Biochemist: The target is an excisionase from Xanthomonadaceae, possibly just one domain of it: MDTYGHRDFRPFIPECAKVGIGRSKAYELAKAGLLETVNIGTRRFVYLDSLYTLPARLAAASTEVAA

The starting design is an 89-residue minibinder: MSLKEQYLEAFRSLRNNSPESIKEVIKEILDEGEKDPDSEDVKMLKEVFGEEEFKKIVKEFNEKREDEQFLKKLVDKFVDKLEKEIKEN

Predicted complex (target, then binder):
């Protein structure tokens, strides 16, 4: 794979905390596929585009789950 | 995928990350070595670079982590060394 999507990733829990997402909720969102994460060895990281688009995706899903 | 291969793929991806993201990823990895010197990740990196070079990397990172060119060179160093190690194994 020689084309990179510019998908910045950062440490999972610290980055989620910056936007008010606690550890328990962060893992719940990752399990639900709402946050995309990647493991590097024993550490987990979150893709920033996944985190940045979360409000729009939650709004799009609001007729199903958020109310 | 082996631990070395996971790190190789990750650092190849970091080449295209912002300097801030590169800094935070490398900081997370190297801070683990300080807190848990027995971690499998840190043991692998010490084997790949050698103990003396790894110590130099940690020291240099702590001194220069705000320098964008340094961060990019460090990512390239990780990629080059990991590629060499995987090829030789």
């Amino acid at each position: 794979m020689d084309t990179y999507g510019h998908r910045d990733f950062r440490p999972f829990i610290p980055e989620c905390a910056k936007v008010g997402i606690g550890r328990s909720k962060a893992y719940e969102l990752a399990k639900a596929g709402l946050l995309e994460t990647v493991n590097i060895g024993t550490r987990r990281f979150v893709y920033l585009d996944s985190l940045y688009t979360l409000p729009a995706r939650l709004a799009a899903a609001s007729t199903e789950v958020a109310a | 995928m082996s631990l070395k291969e996971q790190y190789l793929e990750a650092f190849r991806s970091l080449r295209n990350n912002s300097p801030e993201s590169i800094k935070e990823v490398i900081k997370e990895i190297l801070d683990e070595g300080e807190k848990d010197p027995d971690s499998e990740d840190v043991k692998m990196l010490k084997e790949v670079f050698g103990e003396e070079e790894f110590k130099k990397i940690v020291k240099e990172f702590n001194e220069k982590r705000e320098d964008e060119q340094f961060l990019k060179k460090l990512v390239d160093k990780f990629v080059d060394k990991l590629e060499k190690e995987i090829k030789e194994n």

Where do they meet?

Structural biologist: The binder's first helix and following loop lie along target residues His6 to Phe9, Ile40 and Gly41. Its second helix faces target Arg10, Pro11, Lys18, Arg43 and Phe45, and its third reaches target Gly41 and Thr42. Structures and binding changes alike are computed, not measured, and each outcome is a model's assessment of that variant's interface. Every trial is compared with the parent, the best design so far.

Biochemist: What does A10L+E20Q do?

Structural biologist: The prediction is essentially unchanged, so the start remains the parent. In the binder's first helix, Ala10 touches only target Ile40, whereas leucine also reaches Phe9 and Phe45, a hydrophobic patch. Binder Gln20 rests against target Arg10 as the glutamate does.

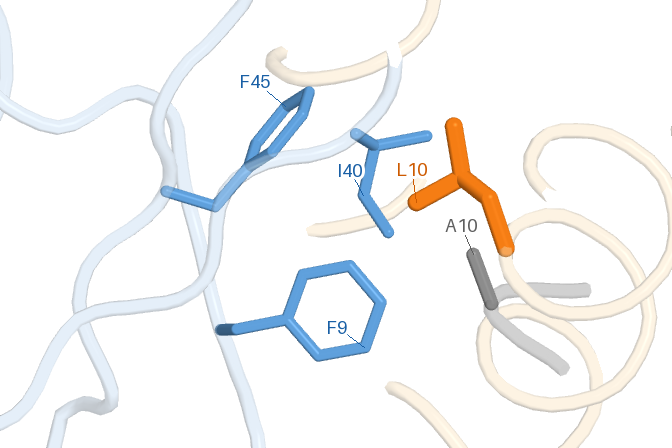
A10L beside target Phe9, Ile40 and Phe45, with the old side chain gray, the new one orange and target residues blue. In every panel, a dashed line is a polar contact in that particular model; the description keeps to bonds found in a majority of the models.

Biochemist: And N16A+S21G?

Structural biologist: The modelled interface deteriorates. Binder Ala16 still touches target His6, but glycine gives up Ser21's hydrogen bonds to target Asp8 and Arg10. Losing that hydroxyl is a plausible cause, and glycine may also loosen the second helix.

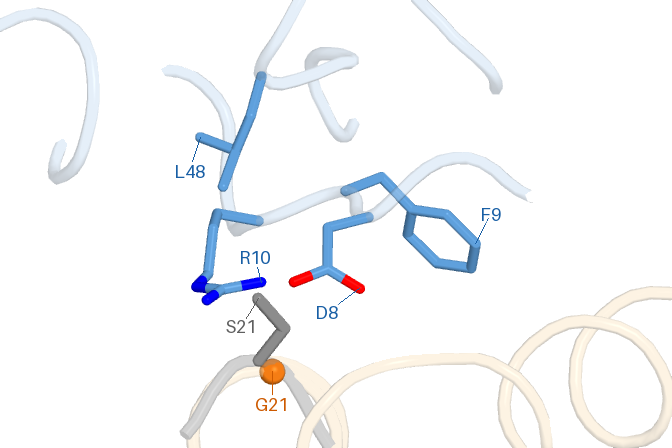
S21G with target Asp8, Phe9, Arg10 and Leu48.

Biochemist: What about E24N+E32N, removing two charges from that helix?

Structural biologist: It comes out level with the parent. Binder Asn24 keeps target Pro11 but loses Arg10 and the salt bridge to Lys18. Binder Asn32 trades a salt bridge with target Arg43 for a hydrogen bond. Neither charge seems essential.

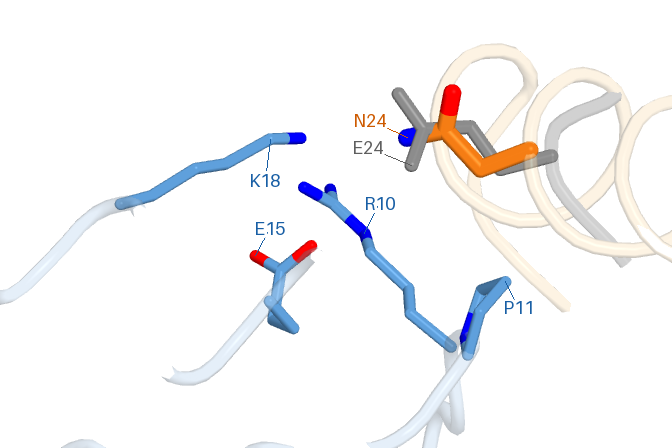
E24N with target Arg10, Pro11, Glu15 and Lys18.

Biochemist: How does E32D+D41E fare?

Structural biologist: Predicted binding holds steady. Binder Asp32 retains the salt bridge to target Arg43. In the third helix, Glu41 still hydrogen-bonds to target Thr42, and leans on Arg43 instead of Gly41. Either length of acid appears to fit.

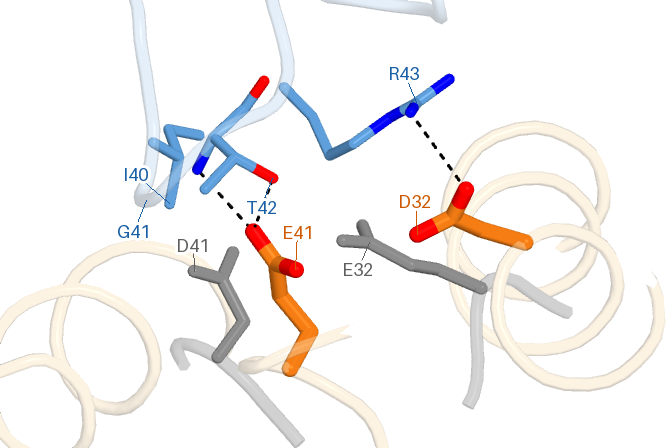
D41E and E32D with target Ile40, Gly41, Thr42 and Arg43.

Biochemist: What happens with Y7N+A10L+E28Y+D41Y?

Structural biologist: The modelled interface is no better or worse. Binder Asn7 lets go of target Ile40, while Leu10 again covers the hydrophobic patch. Binder Tyr28 loses the salt bridge to target Arg43 but reaches Pro14, and Tyr41 hydrogen-bonds to the target backbone at Ile40 and Gly41. Gains and losses may cancel.

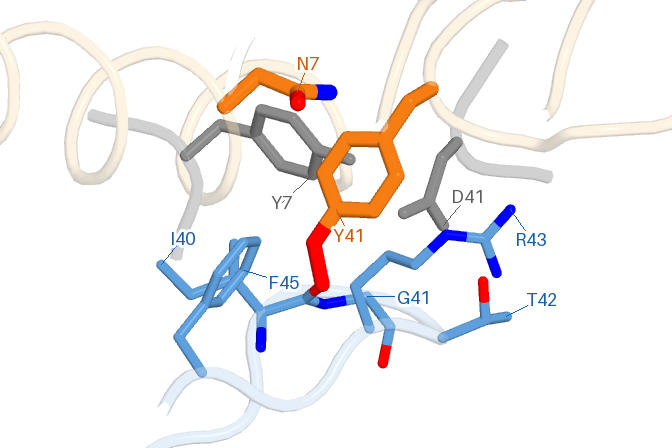
D41Y and Y7N with target Ile40, Gly41, Thr42, Arg43 and Phe45.

Biochemist: And L14Y+E32N?

Structural biologist: That pair is predicted to impair binding. Binder Tyr14 touches target Phe9 as leucine does, but neighbouring Ser13, Asn16 and Asn17 lose packing against target Phe9, His6 and Asp8, respectively. Asn32 loses its salt bridge, but that was tolerated earlier, so I suspect the bulky ring.

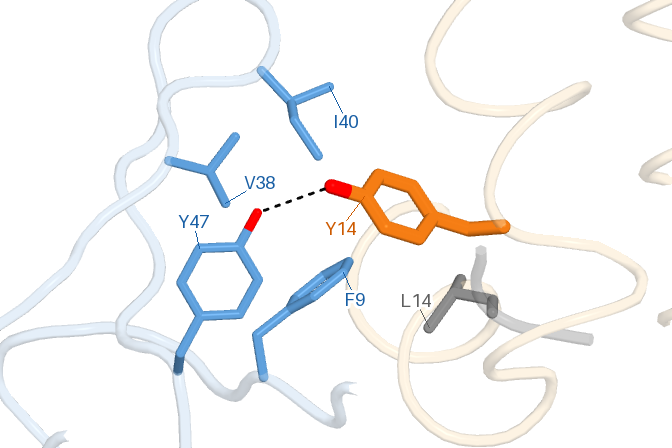
L14Y with target Phe9, Val38, Ile40 and Tyr47.

Biochemist: What does V25I+E28K give?

Structural biologist: It falls far behind in the prediction, and the model cannot place the binder reliably. In the parent, Val25 sits against target Phe9 and Phe45, and Glu28 pairs with target Arg43. Lysine could repel that arginine and isoleucine could crowd the rings, but both are inferences.

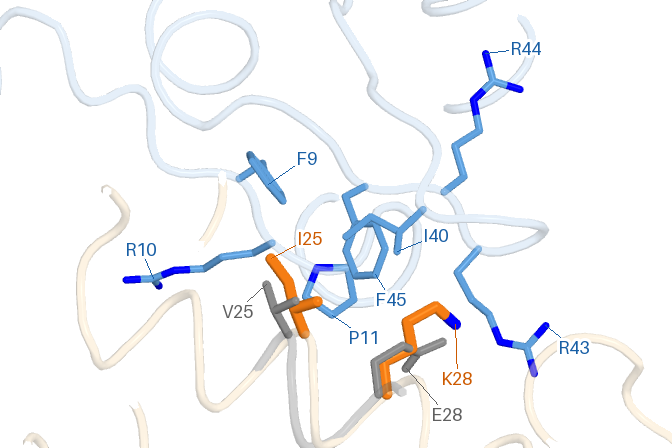
E28K and V25I with target Phe9, Arg10, Pro11, Ile40, Arg43, Arg44 and Phe45.

Biochemist: How about Y7F+S18T?

Structural biologist: There is no appreciable change in the prediction. Binder Phe7 lies on target Ile40 just as tyrosine does. In the binder's loop, Thr18 keeps a hydroxyl and preserves serine's hydrogen bonds to target Asp8.

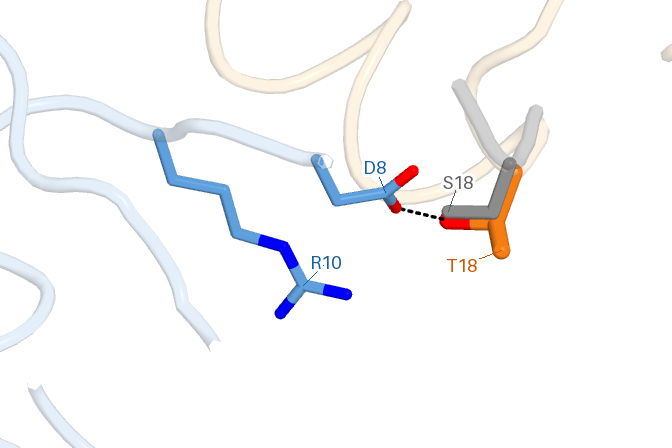
S18T with target Asp8 and Arg10.

Biochemist: And V25M+E28W?

Structural biologist: The modelled interface deteriorates. Binder Met25 keeps target Phe45 but loses Phe9, as does binder Leu14 altogether. Binder Trp28 adds contact with target Pro14 but cannot form the salt bridge to Arg43. Tyrosine was tolerated at 28, so disturbed packing around target Phe9 seems the likelier problem.

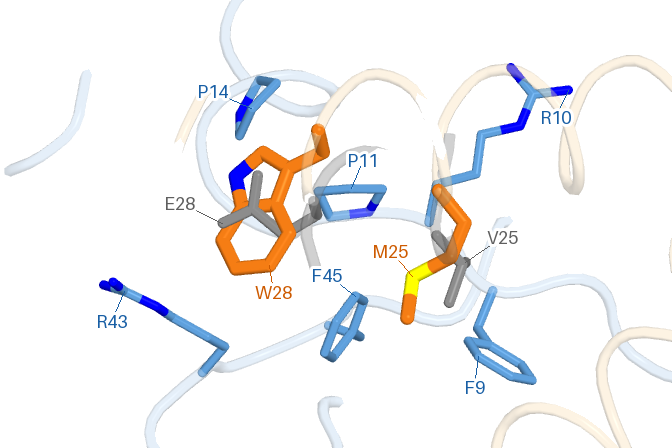
E28W and V25M with target Phe9, Arg10, Pro11, Pro14, Arg43 and Phe45.

Biochemist: What about S21W+V25F?

Structural biologist: Predicted binding is severely impaired, with no trustworthy arrangement of the complex. The parent's Ser21 and Val25 are small and sit directly against the target, around Asp8 to Arg10 and Phe45. There is probably no room for both large rings.

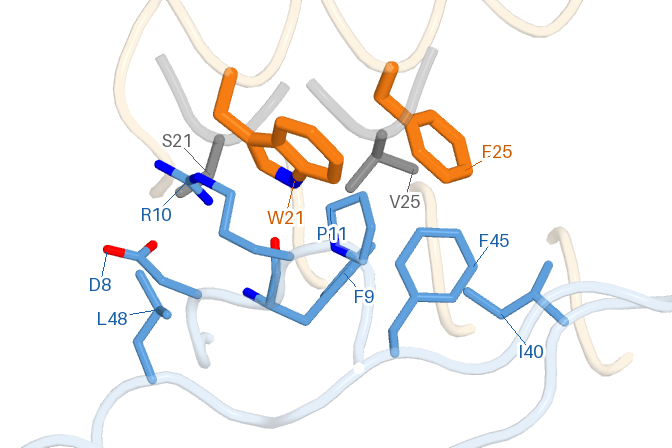
S21W and V25F with target Asp8, Phe9, Arg10, Pro11, Ile40, Phe45 and Leu48.

Biochemist: How does A10L+S39E fare?

Structural biologist: It comes out ahead in the prediction and becomes the parent. Binder Leu10 extends from target Ile40 to Phe9 and Phe45. Loop residue Ser39 has no lasting contact, whereas Glu39 hydrogen-bonds to target Thr42 and forms a salt bridge with Arg43, which binder Glu28 and Glu32 release. Leu10 brought no net gain in its earlier combinations, which points to Glu39 or the pairing, though neither mutation is tested alone.

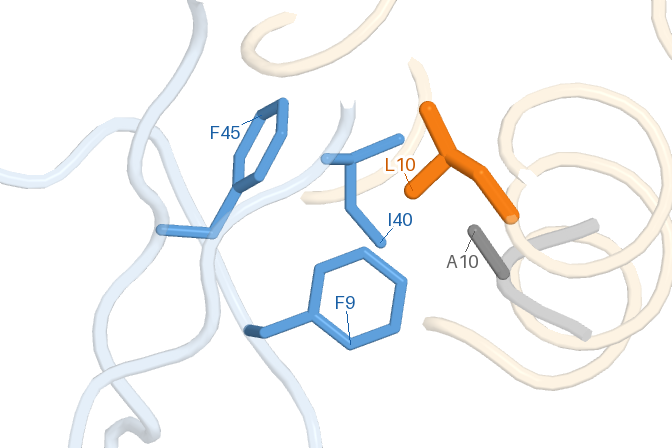
A10L with target Phe9, Ile40 and Phe45.

Biochemist: What does Q6L+Y7V+N17S+E24R do?

Structural biologist: The modelled interface deteriorates sharply, leaving the binder's placement uncertain. In the parent, Gln6 hydrogen-bonds to target Gly41, Tyr7 covers target Ile40, and Asn17 hydrogen-bonds to target His6 and the Phe9 backbone. Leucine lacks the amide, valine and serine are shorter, and binder Arg24 would face target Arg10. Any of these could contribute.

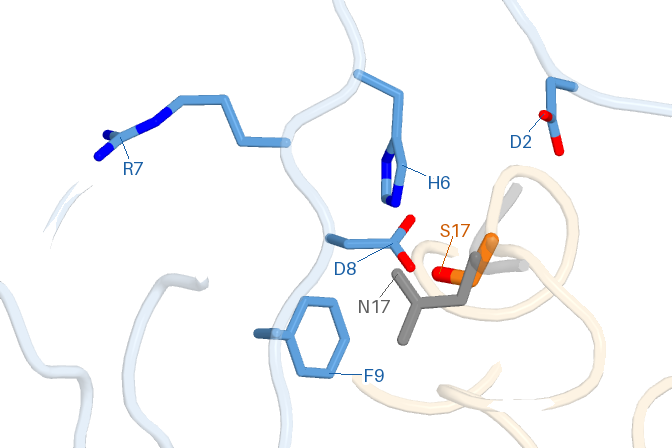
N17S, with the variant laid onto the parent's pose, beside target Asp2, His6, Arg7, Asp8 and Phe9.

Biochemist: And N17A+S18Y+E28Y+E32Y?

Structural biologist: This one comes out behind in the prediction. Binder Ala17 only grazes target His6 and Asp8, and Tyr18 retains just its backbone hydrogen bond to target Asp8. Binder Tyr28 spreads from target Pro11 to Pro14, Arg43 and Phe45, and Tyr32 gains contact with Arg43. That packing apparently cannot make up for the loop's lost hydrogen bonds.

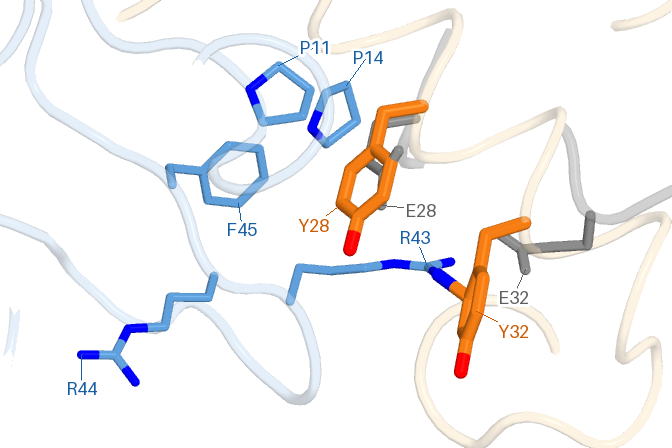
E28Y and E32Y with target Pro11, Pro14, Arg43, Arg44 and Phe45.

Biochemist: What happens with E9M+E28D+E40K+K87R?

Structural biologist: The modelled interface improves, and all four mutations pass into the new parent. Binder Glu28 touches only target Pro11, while the shorter Asp28 also forms a salt bridge with Arg43. Binder Lys40 settles against target Thr42, which the glutamate merely brushes. Binder Met9 and Arg87 make no consistent contact. The salt bridge is an attractive explanation, but it is not isolated.

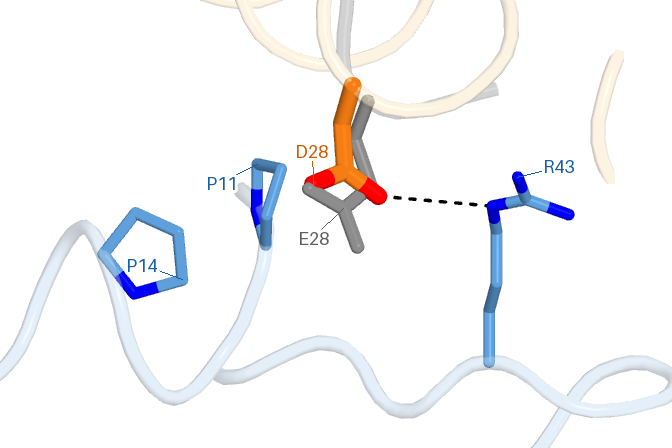
E28D with target Pro11, Pro14 and Arg43.

Biochemist: How about Y7R+L10D?

Structural biologist: It lands far behind in the prediction, and the binder shifts. Binder Asp10 hardly touches the hydrophobic patch that leucine covers. Binder Arg7 stays on target Ile40 but exchanges tyrosine's hydrogen bond to target Arg43 for one to the Asn39 backbone. Binder Gln6 and Ser18 lose hydrogen bonds too. A charge facing hydrophobic side chains is probably costly.

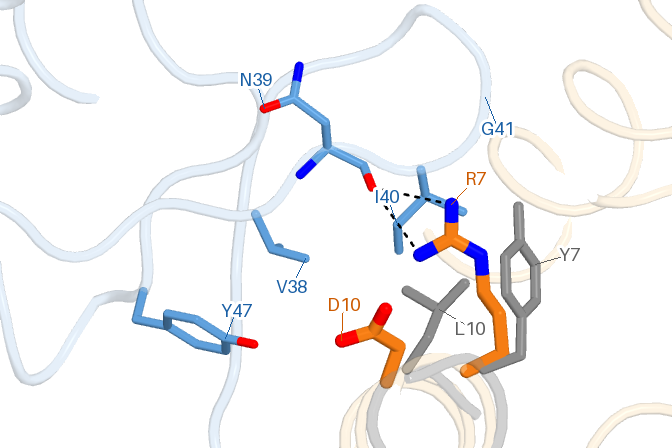
L10D and Y7R, with the old binder laid onto the new pose, beside target Val38, Asn39, Ile40, Gly41 and Tyr47.

Biochemist: And Q6M+S13T+L14V+D41T?

Structural biologist: The set is predicted to impair binding. Binder Met6 loses glutamine's hydrogen bond to target Gly41, and Thr41 gives up aspartate's hydrogen bonds to target Thr42 and salt bridge to Arg43. Binder Thr13 and Val14 still touch target Phe9, but Asn17 and Val25 no longer pack there. Lost polar contacts and looser packing may both matter.

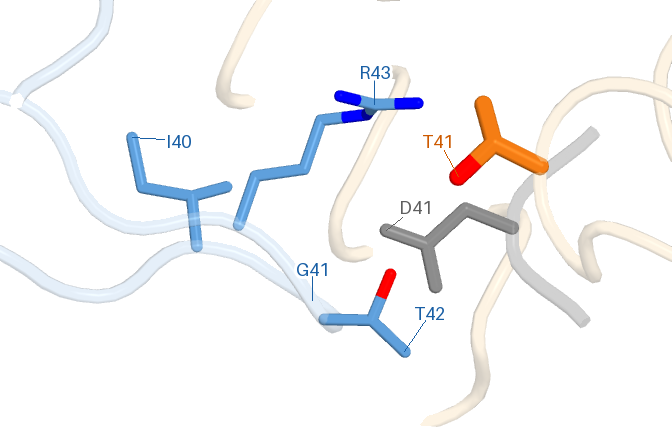
D41T with target Ile40, Gly41, Thr42 and Arg43.

Biochemist: What does M1S+D31E do?

Structural biologist: It is predicted to improve binding and becomes the parent. Neither the binder's first residue nor position 31 in its second helix holds a contact with the target, before or after, so the contacts do not explain the gain.

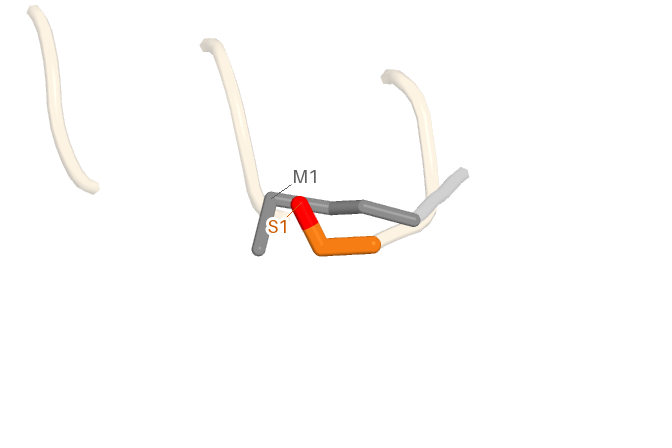
M1S, with no target residue near enough to draw.

Biochemist: What about Q6R+L14A+N17H+G33I?

Structural biologist: The modelled interface deteriorates greatly, and the parent stays. Binder Arg6 loses the hydrogen bond to target Gly41, Ala14 no longer reaches target Phe9, and His17 keeps only packing on target Asp8, without asparagine's hydrogen bonds. Binder Ile33 lacks even glycine's faint contact with target Arg43. Several anchors vanish together, so none can be singled out.

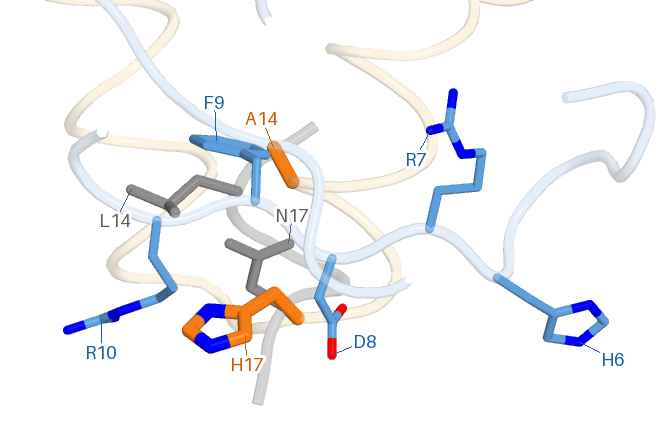
N17H and L14A with target His6, Arg7, Asp8, Phe9 and Arg10.

Biochemist: Which design is best overall?

Structural biologist: The one carrying M1S+E9M+A10L+E28D+D31E+S39E+E40K+K87R, which comes out far ahead of the start in the prediction, with a confidently modelled interface: SSLKEQYLMLFRSLRNNSPESIKEVIKDILEEGEKDPDEKDVKMLKEVFGEEEFKKIVKEFNEKREDEQFLKKLVDKFVDKLEKEIREN

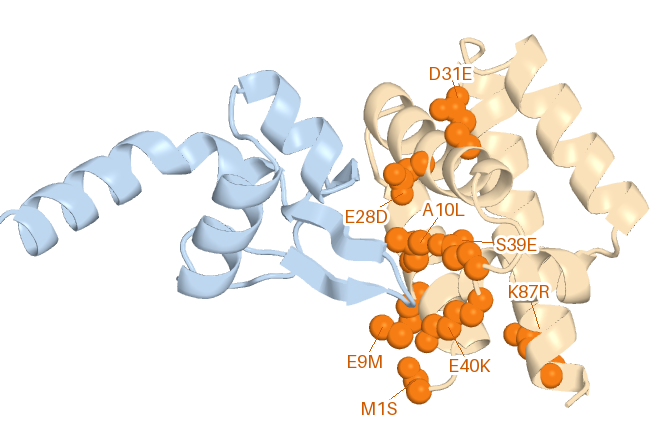
The final complex, with the target pale blue, the binder pale orange and side chains that differ from the start as orange spheres.

Biochemist: So what does this target want from a binder?

Structural biologist: The predictions favor aliphatic side chains, binder Leu10, Leu14 and Val25, over the patch formed by target Phe9, Ile40 and Phe45, with an aromatic ring at 7 alongside. They favor small polar residues, binder Asn17, Ser21 and serine or threonine at 18, hydrogen-bonding along target His6 to Arg10, and binder Gln6 meeting the target backbone at Gly41. Around target Arg43 they favor acids at binder 28, 39 and 41, the last two also hydrogen-bonding to target Thr42, although tyrosines at 28 and 41 were tolerated in one combination.

They disfavor variants with charge at binder 10, lysine at 28, extra bulk at 21 or 25, or replacements for Gln6, Leu14 or Asn17. Every trial combines mutations, so these preferences for individual positions remain inferences.